Student: What makes this site chemically awkward for a binder?

Tutor: It mixes two surfaces. Target helices offer greasy side chains such as Met21, Leu25, Met28 and Leu29, but arginines and lysines, including Arg24, Arg66, Lys76 and Arg81, sit among them. A binder has to cover the grease without placing its own charges badly. The target is a bacterial antibiotic biosynthesis monooxygenase, or one domain of it.

Student: Here are the two chains.
Target sequence: MIVVTFELEAVPGQNQTYVNMVNRLQPMLQKMEGFISVECFQSTLHPAKVMSVTIWEDEAAVLRWRNLDPHLSAQKAGRDRIFHDYHVRVMTVLRDYGLHQRAEAPEDSLIGRH
Starting binder, a 90-residue minibinder: MSSEGERYRFRVAEDEDGNPLDAVFRRISEDTAEVLFIYDDFVVRIVFNLKDPESVLEAFLYIMWRDHVIVGLDLERLEEVFEEGIRRLQ

Predicted complex (target, then binder):
Amino acid sequence: MIVVTFELEAVPGQNQTYVNMVNRLQPMLQKMEGFISVECFQSTLHPAKVMSVTIWEDEAAVLRWRNLDPHLSAQKAGRDRIFHDYHVRVMTVLRDYGLHQRAEAPEDSLIGRH
Amino acid sequence: MSSEGERYRFRVAEDEDGNPLDAVFRRISEDTAEVLFIYDDFVVRIVFNLKDPESVLEAFLYIMWRDHVIVGLDLERLEEVFEEGIRRLQ
Repeated sequence: MIVVTFELEAVPGQNQTYVNMVNRLQPMLQKMEGFISVECFQSTLHPAKVMSVTIWEDEAAVLRWRNLDPHLSAQKAGRDRIFHDYHVRVMTVLRDYGLHQRAEAPEDSLIGRH
Repeated sequence: MSSEGERYRFRVAEDEDGNPLDAVFRRISEDTAEVLFIYDDFVVRIVFNLKDPESVLEAFLYIMWRDHVIVGLDLERLEEVFEEGIRRLQ
């Protein structure tokens, strides 16, 4: 299971546009082989910062998402308002557990604390 | 049977300096059309099937999201432009 985070600081007042467009892509993403989920977050400490978190079955699914027909490729331009500084992290999941999903929970999460 | 058609240009957005982001629709064959998104020297070209025009908006949004260029676009305006552009090609 692969997690990809995309973190950016948008021009003030434009973070909602990013969120809206990711939401618009949800139906297309749900049809992609190996796509699990996407969620968007806005930082409460830094309101101009937005982060998306995508979850994929494996790296092959991520590569399929990144590989497009050349006819759909963008030509890069030097426009600051369209291009913002960003940070991407691609991570493998070591353990996946929650309140109700306990199979991979660490032993100290199941045993009482002193 | 089919030949290159007329170009239909739409304003999608303007930046703070008044520089336009335009979409230009053109039929290139009986079943095939293109749209060019033009912002200064930045160009995105999408070729799509006129029998499945819904896929072109999704392809555009996907590229803009993957390539981190979606900030500053109005989704409602984009939908209006795609609807009218495709209508003009029909």

Tutor: Every structure and verdict we discuss is computed by a model; nothing has been measured at the bench. The starting binder isn't placed confidently on the target, so early contacts deserve caution. Each mutant is compared with the baseline, the best design so far.

Student: Take Glu16Trp, in a binder loop. Does it bind better or worse than the baseline?

Tutor: Neither; predicted binding is about the same, so the baseline keeps Glu16. Neither version is placed confidently, so there are no reliable contacts to explain the result.

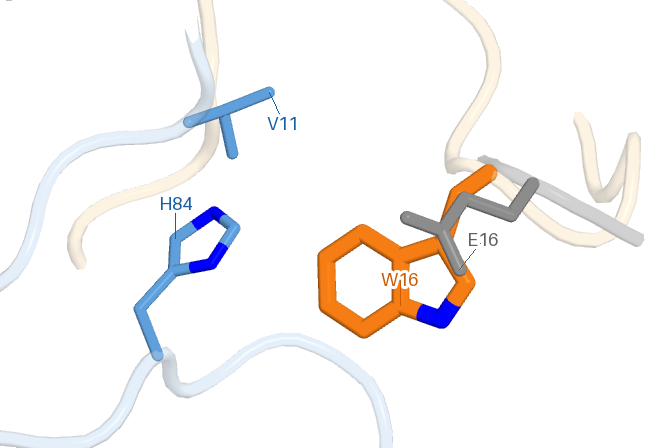
Glu16Trp, with the old binder laid onto the new pose: old side chain gray, new one orange, and target residues Val11 and His84 blue. Each close-up shows one of several predicted models, with close polar atoms joined by dashes; the text goes by what most predictions agree on, which may be fewer bonds.

Student: Would Leu75Asp, in the binder's second helix, make the binder better?

Tutor: Probably not; predicted binding looks unchanged, and Leu75 stays. Again neither pose is confident, so this says little about whether an acid suits the position.

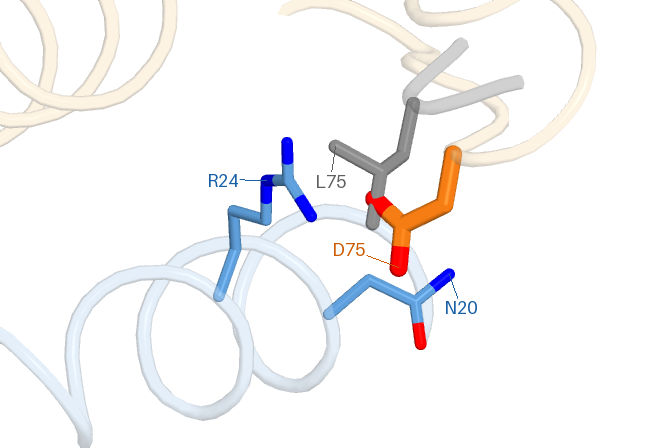
Leu75Asp, shown with target residues Asn20 and Arg24.

Student: Will Ile70Gln, in a binder loop, let it engage the target more strongly?

Tutor: Yes, more strongly, by prediction, and Gln70 joins the baseline. The new side chain packs against target Leu8, whereas Ile70 had no trustworthy contact to compare. Perhaps a polar amide simply suits this loop better than a greasy side chain.

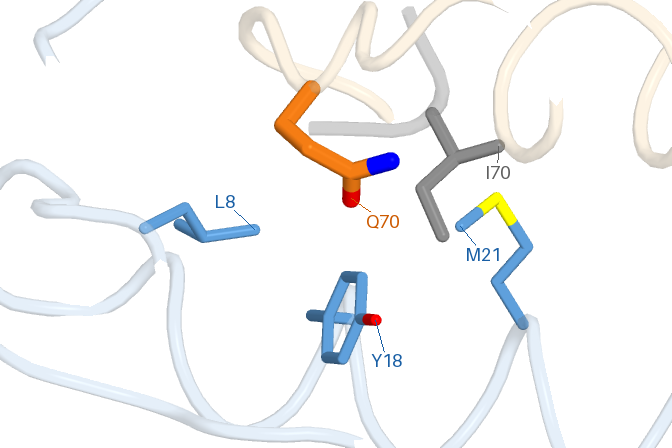
Ile70Gln, shown with target residues Leu8, Tyr18 and Met21.

Student: Next is Arg45Met, on the binder's fourth strand. Is it better or worse than the baseline?

Tutor: Neither; the mutant is predicted to bind about equally well, and Arg45 stays. Arginine only grazes target Ser73. Methionine packs on target Gln75, and the two backbones hydrogen-bond there. Those gains don't show in the ranking, and the contacts don't say why.

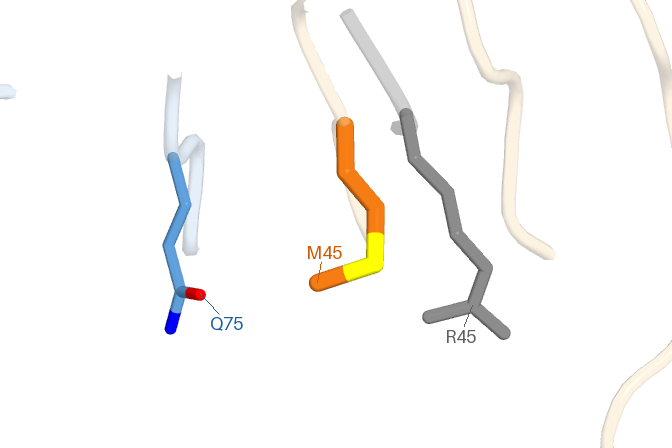
Arg45Met, shown with target residue Gln75.

Student: Would Asp41Lys, in the loop just before that strand, improve the binder?

Tutor: Probably not; predicted binding looks unchanged, so Asp41 remains. The aspartate packs on target Gly78. The lysine instead reaches target Asp80 and forms a salt bridge, as opposite charges can. Meanwhile binder Tyr39 loses its packing on target Ile82, which may offset the gain.

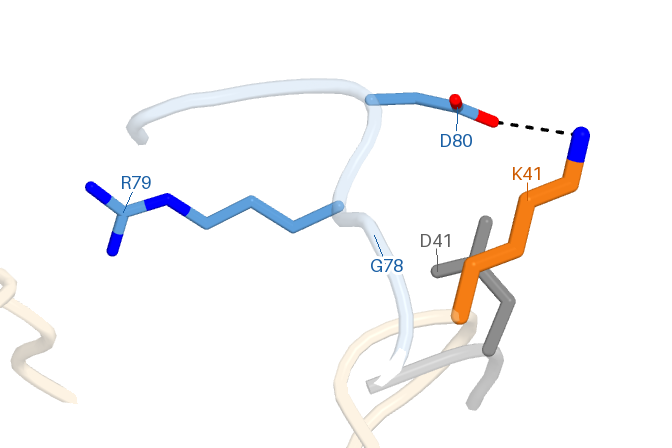
Asp41Lys, shown with target residues Gly78, Arg79 and Asp80.

Student: Will Tyr39Leu, on the binder's third strand, strengthen the engagement?

Tutor: No, about as strong, by prediction, and Tyr39 stays. Both side chains pack on target Ile82, and probably either is greasy enough for that. Elsewhere, binder Trp65 gains contact with target Val38, while binder Gln70 packs on target His84 and pairs backbone to backbone with target Ile82. None of this lifts the ranking.

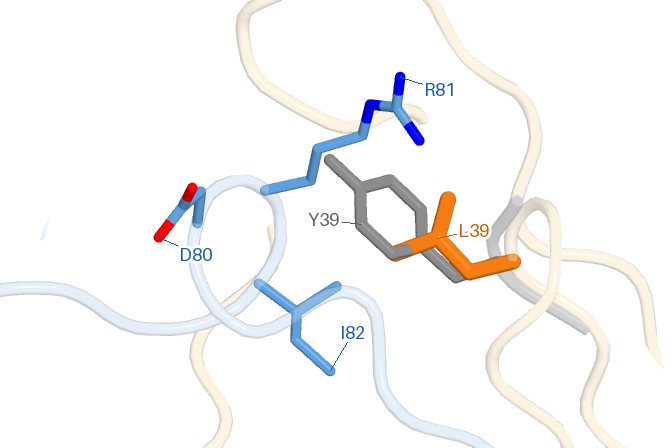
Tyr39Leu, shown with target residues Asp80, Arg81 and Ile82.

Student: Asp67Ala is on the binder's first helix. Better or worse than the baseline?

Tutor: Worse; predicted binding drops, and Asp67 is kept. In the baseline it packs on target Lys76 and forms a salt bridge with it. Alanine has no charge to offer that lysine, which is the likely reason. The mutant also loses its confident placement.

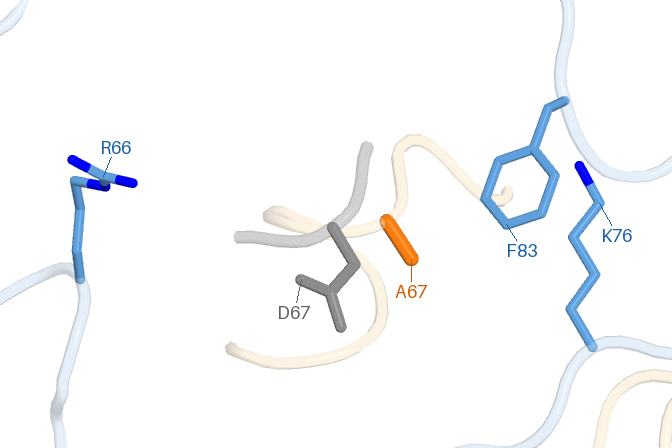
Asp67Ala, shown with target residues Arg66, Lys76 and Phe83.

Student: Would Met64Phe, on the same helix, make the binder better?

Tutor: Probably not; it looks worse by prediction, so Met64 stays. Yet methionine makes only slight contact with target Met21, and phenylalanine isn't placed confidently. The contacts don't explain the drop.

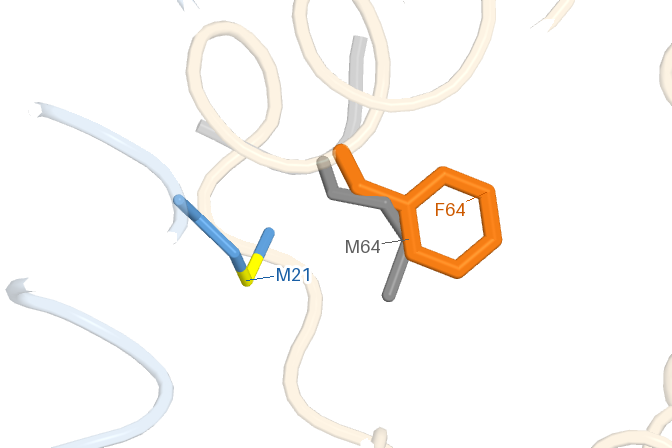
Met64Phe, shown with target residue Met21.

Student: Now two mutations together: Asp15Val on the first strand and Leu61Lys on the first helix. Will the pair let the binder engage more strongly?

Tutor: No, far less strongly, by prediction, and neither is carried forward. Asp15 has no steady contact with the target, while Leu61 packs on target Met21, Arg24 and Leu25. A lysine there would put a positive charge near Arg24 and among greasy side chains, so it's the likelier culprit. Still, the mutations weren't separated, and the mutant has no confident pose.

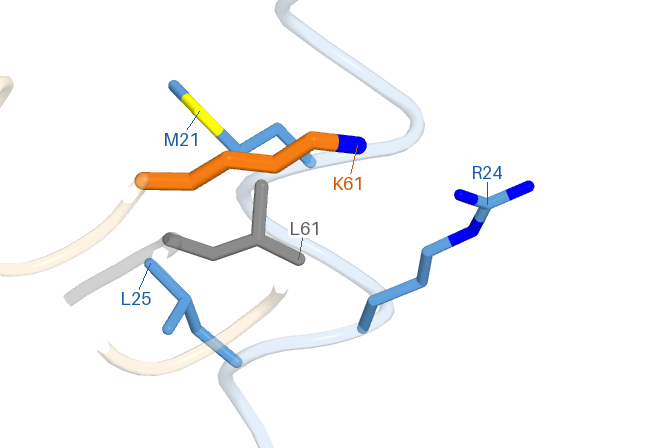
Leu61Lys, from the double mutant, shown with target residues Met21, Arg24 and Leu25.

Student: Phe42Tyr is on the fourth strand. Does it do better or worse than the baseline?

Tutor: Neither; predicted binding is about the same, and Phe42 stays. Both rings pack on target Lys76, so the aromatic character is probably what they share that matters. The backbone of binder Asp67 also gains a hydrogen bond to target Arg79, without a visible benefit.

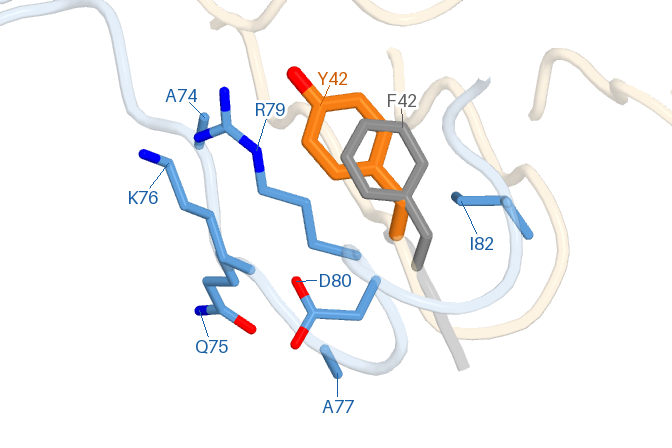
Phe42Tyr, shown with nearby target residues including Gln75, Lys76 and Arg79.

Student: Would Ala59Val, on the first helix, help?

Tutor: Probably, yes; predicted binding improves, and Val59 joins Gln70 in the baseline. Both side chains pack on target Leu72, but valine offers more greasy surface, a plausible reason for the gain. The surroundings shift both ways. Binder Leu57 and Glu79 now pack on target Arg24, while binder Tyr39 and Val69 lose target Ile82 and Phe83. Binder Arg66 also ends up near target Lys76, a like charge.

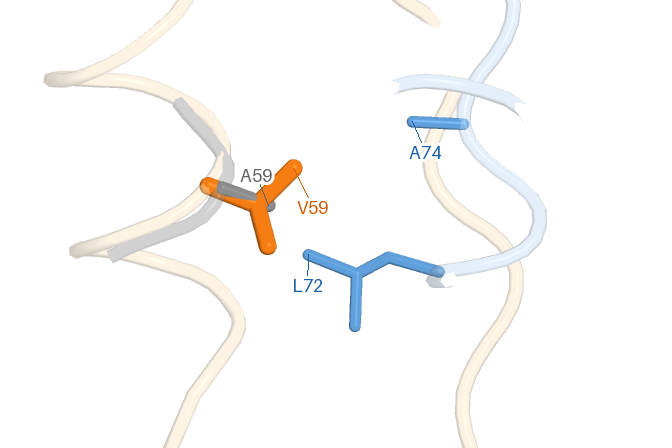
Ala59Val, shown with target residues Leu72 and Ala74.

Student: Another pair on that helix: Tyr62Arg with Asp67Ala. Will it engage the target more strongly?

Tutor: No, far less strongly, by prediction, so Tyr62 and Asp67 both stay. Tyr62 packs on target Met28, Trp65 and Leu68, and its side chain hydrogen-bonds to the backbone of the last two. Asp67 holds its salt bridge with target Lys76. The mutant has no confident pose. Asp67Ala alone already looked worse on an earlier baseline, so it probably contributes; what Tyr62Arg adds isn't isolated.

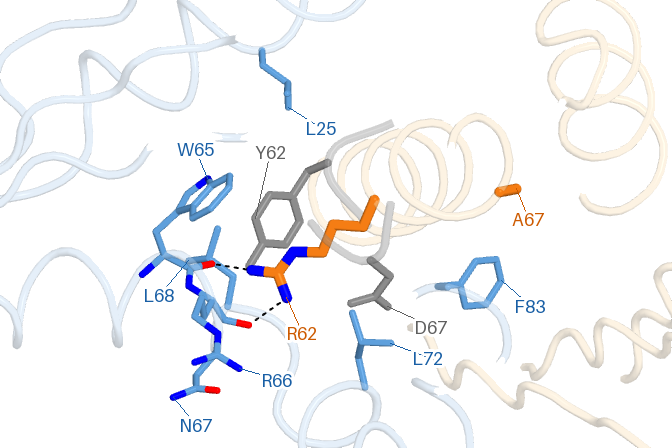
Tyr62Arg and Asp67Ala, shown with target residues including Trp65, Leu68 and Phe83.

Student: Back to the second helix, with Leu75Lys. Better or worse than the baseline?

Tutor: Worse, and by a lot; predicted binding drops sharply, and Leu75 stays. The leucine now packs on target Asn20, while the lysine mutant has no confident pose. A positive charge may be poorly placed this close to target Arg24.

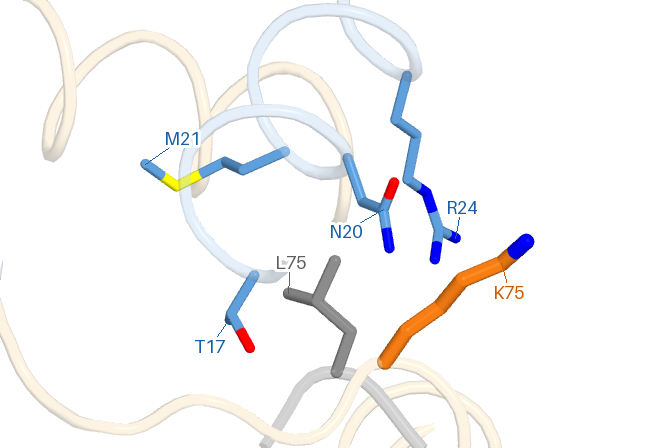
Leu75Lys, shown with target residues Thr17, Asn20, Met21 and Arg24.

Student: Would Leu75Ala be an improvement?

Tutor: Probably not; it looks worse by prediction, though not as badly as lysine, and Leu75 stays again. Alanine makes no steady contact with the target, probably because it's too small. Two other contacts go too: binder Leu57 packing on target Arg24, and a hydrogen bond from the backbone of binder Leu73 to target Gln14.

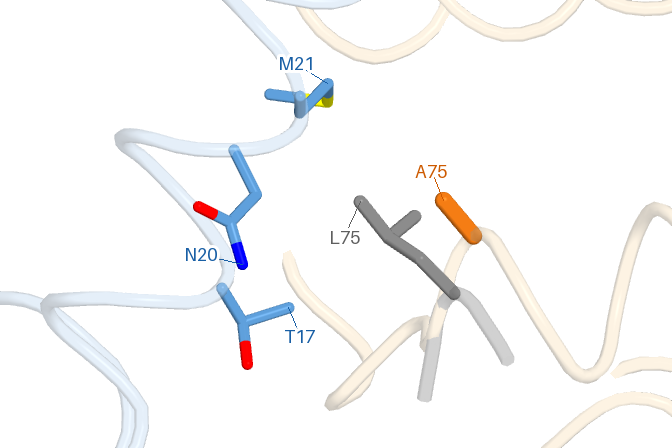
Leu75Ala, shown with target residues Thr17, Asn20 and Met21.

Student: Here's a pair across both helices: Tyr62Met and Glu79Asp. Will it let the binder engage more strongly?

Tutor: Yes, far more strongly, by prediction, and both mutations enter the baseline. Met62 gives up tyrosine's hydrogen bonds and its packing on target Trp65, but packs on target Leu25, Met28, Leu29 and Leu68. A flexible, greasy side chain plausibly suits that patch. Asp79 keeps the salt bridge that Glu79 makes with target Arg24, though not the packing.

Student: So is the methionine responsible?

Tutor: We can't say, because the two were never tested apart. Other contacts move as well: binder Tyr39 regains target Ile82, binder Glu58 reaches target Met28 and binder Arg66 packs on target Trp65, while binder Leu57 loses target Arg24.

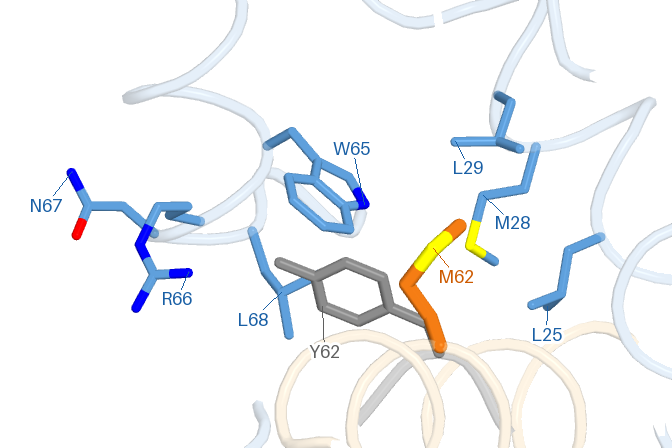
Tyr62Met, from the double mutant, shown with target residues including Leu25, Met28, Leu29 and Leu68.

Student: Let's revisit position 42 with Phe42Arg. Better or worse than the baseline?

Tutor: Worse, by a wide margin; predicted binding falls steeply, and Phe42 stays. The ring's packing on target Lys76 shrinks to a light touch on Gln75 and Lys76. Like charges repel, so arginine is probably a poor neighbor for that lysine. Binder Leu61 and Ile63 pick up target Leu25 and Asp69, but binder Gln70 loses target Ala10.

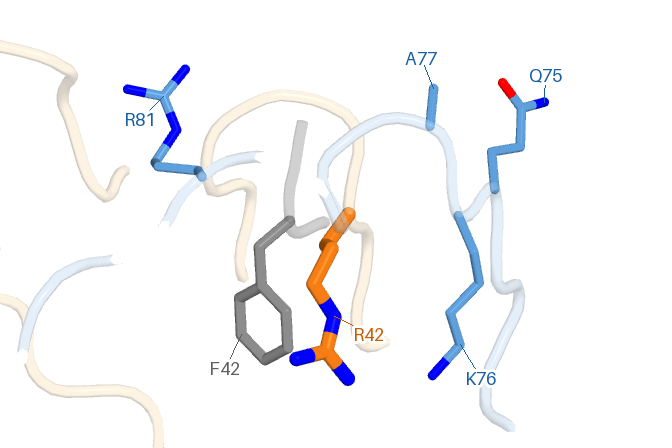
Phe42Arg, shown with target residues Gln75, Lys76, Ala77 and Arg81.

Student: And would Asp67Leu make the binder better?

Tutor: Probably not; it looks far worse by prediction, so Asp67 stays. The salt bridge with target Lys76 disappears, and leucine only brushes target Phe83. As with alanine, the missing negative charge is the likely problem. Binder Phe42 gains target Ile82, but Glu16 loses a hydrogen bond to target His84, and Met62 loses target Leu68.

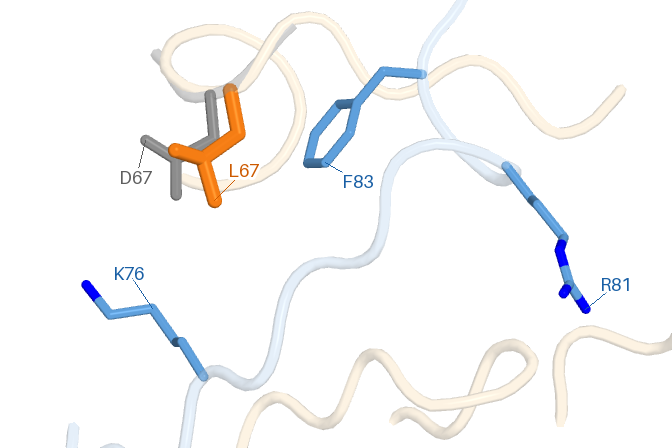
Asp67Leu, shown with target residues Lys76, Arg81 and Phe83.

Student: What about its neighbor, Arg66Ile? Will that engage the target more strongly?

Tutor: Yes, more strongly, by prediction, and Ile66 is carried forward. Both side chains pack on target Trp65 and Arg66. The isoleucine loses a hydrogen bond to the backbone of target Arg66, but it also removes a positive charge from beside that arginine, which may outweigh the loss. Binder Trp65 gains target Ser52, while binder Tyr39 loses target Ile82 again.

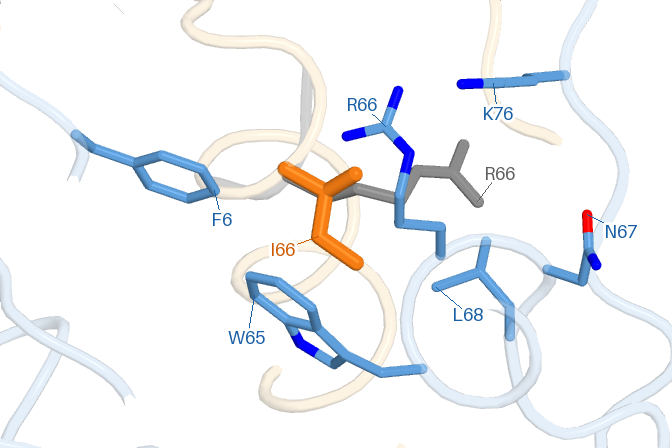
Arg66Ile, shown with target residues including Trp65, Arg66 and Lys76.

Student: Where does that leave the design?

Tutor: That mutant is the overall best. It carries Ile70Gln, Ala59Val, Tyr62Met, Glu79Asp and Arg66Ile, it's predicted to bind far better than the start, and its pose is now confident.
Final binder: MSSEGERYRFRVAEDEDGNPLDAVFRRISEDTAEVLFIYDDFVVRIVFNLKDPESVLEVFLMIMWIDHVQVGLDLERLDEVFEEGIRRLQ

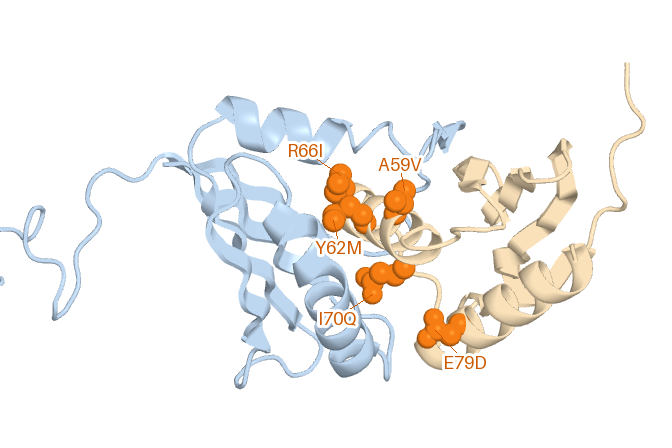
The whole final complex, target pale blue and binder pale orange, with the side chains that differ from the start as orange spheres.

Student: So what does this target want from a binder?

Tutor: The predictions favor a greasy first helix. In the final model, binder Trp65 has the broadest contact, packing among target Phe6, Met21, Leu25, Leu29 and Trp65 and hydrogen-bonding to Tyr18, though it was never varied. Around it, favor valine at 59, leucine at 61, methionine at 62 and isoleucine at 66. The cases for 61 and 62 rest on paired mutations, so hold them more loosely. Keep Met64 over phenylalanine, without a clear reason.

Student: And the charges?

Tutor: Put acids where the target is basic. Asp67 facing target Lys76 has the firmest support, since both alanine and leucine look worse. Asp79 pairs with target Arg24, but its advantage over glutamate isn't isolated. Avoid adding positive charge near those residues: arginine at 42 and lysine at 75 both look far worse.

Student: What about the remaining positions?

Tutor: Position 42 favors an aromatic ring, with phenylalanine and tyrosine about equal. Position 75 favors leucine over alanine or lysine; the aspartate result came too early, without a confident pose, to settle much. Glutamine suits loop position 70, where its side chain finally hydrogen-bonds to the backbone of target Glu9 and Val11. Positions 39, 41 and 45 tolerated the changes tried. So did 16, but only before the pose was confident, and Glu16 now hydrogen-bonds to target His84, so I'd keep it.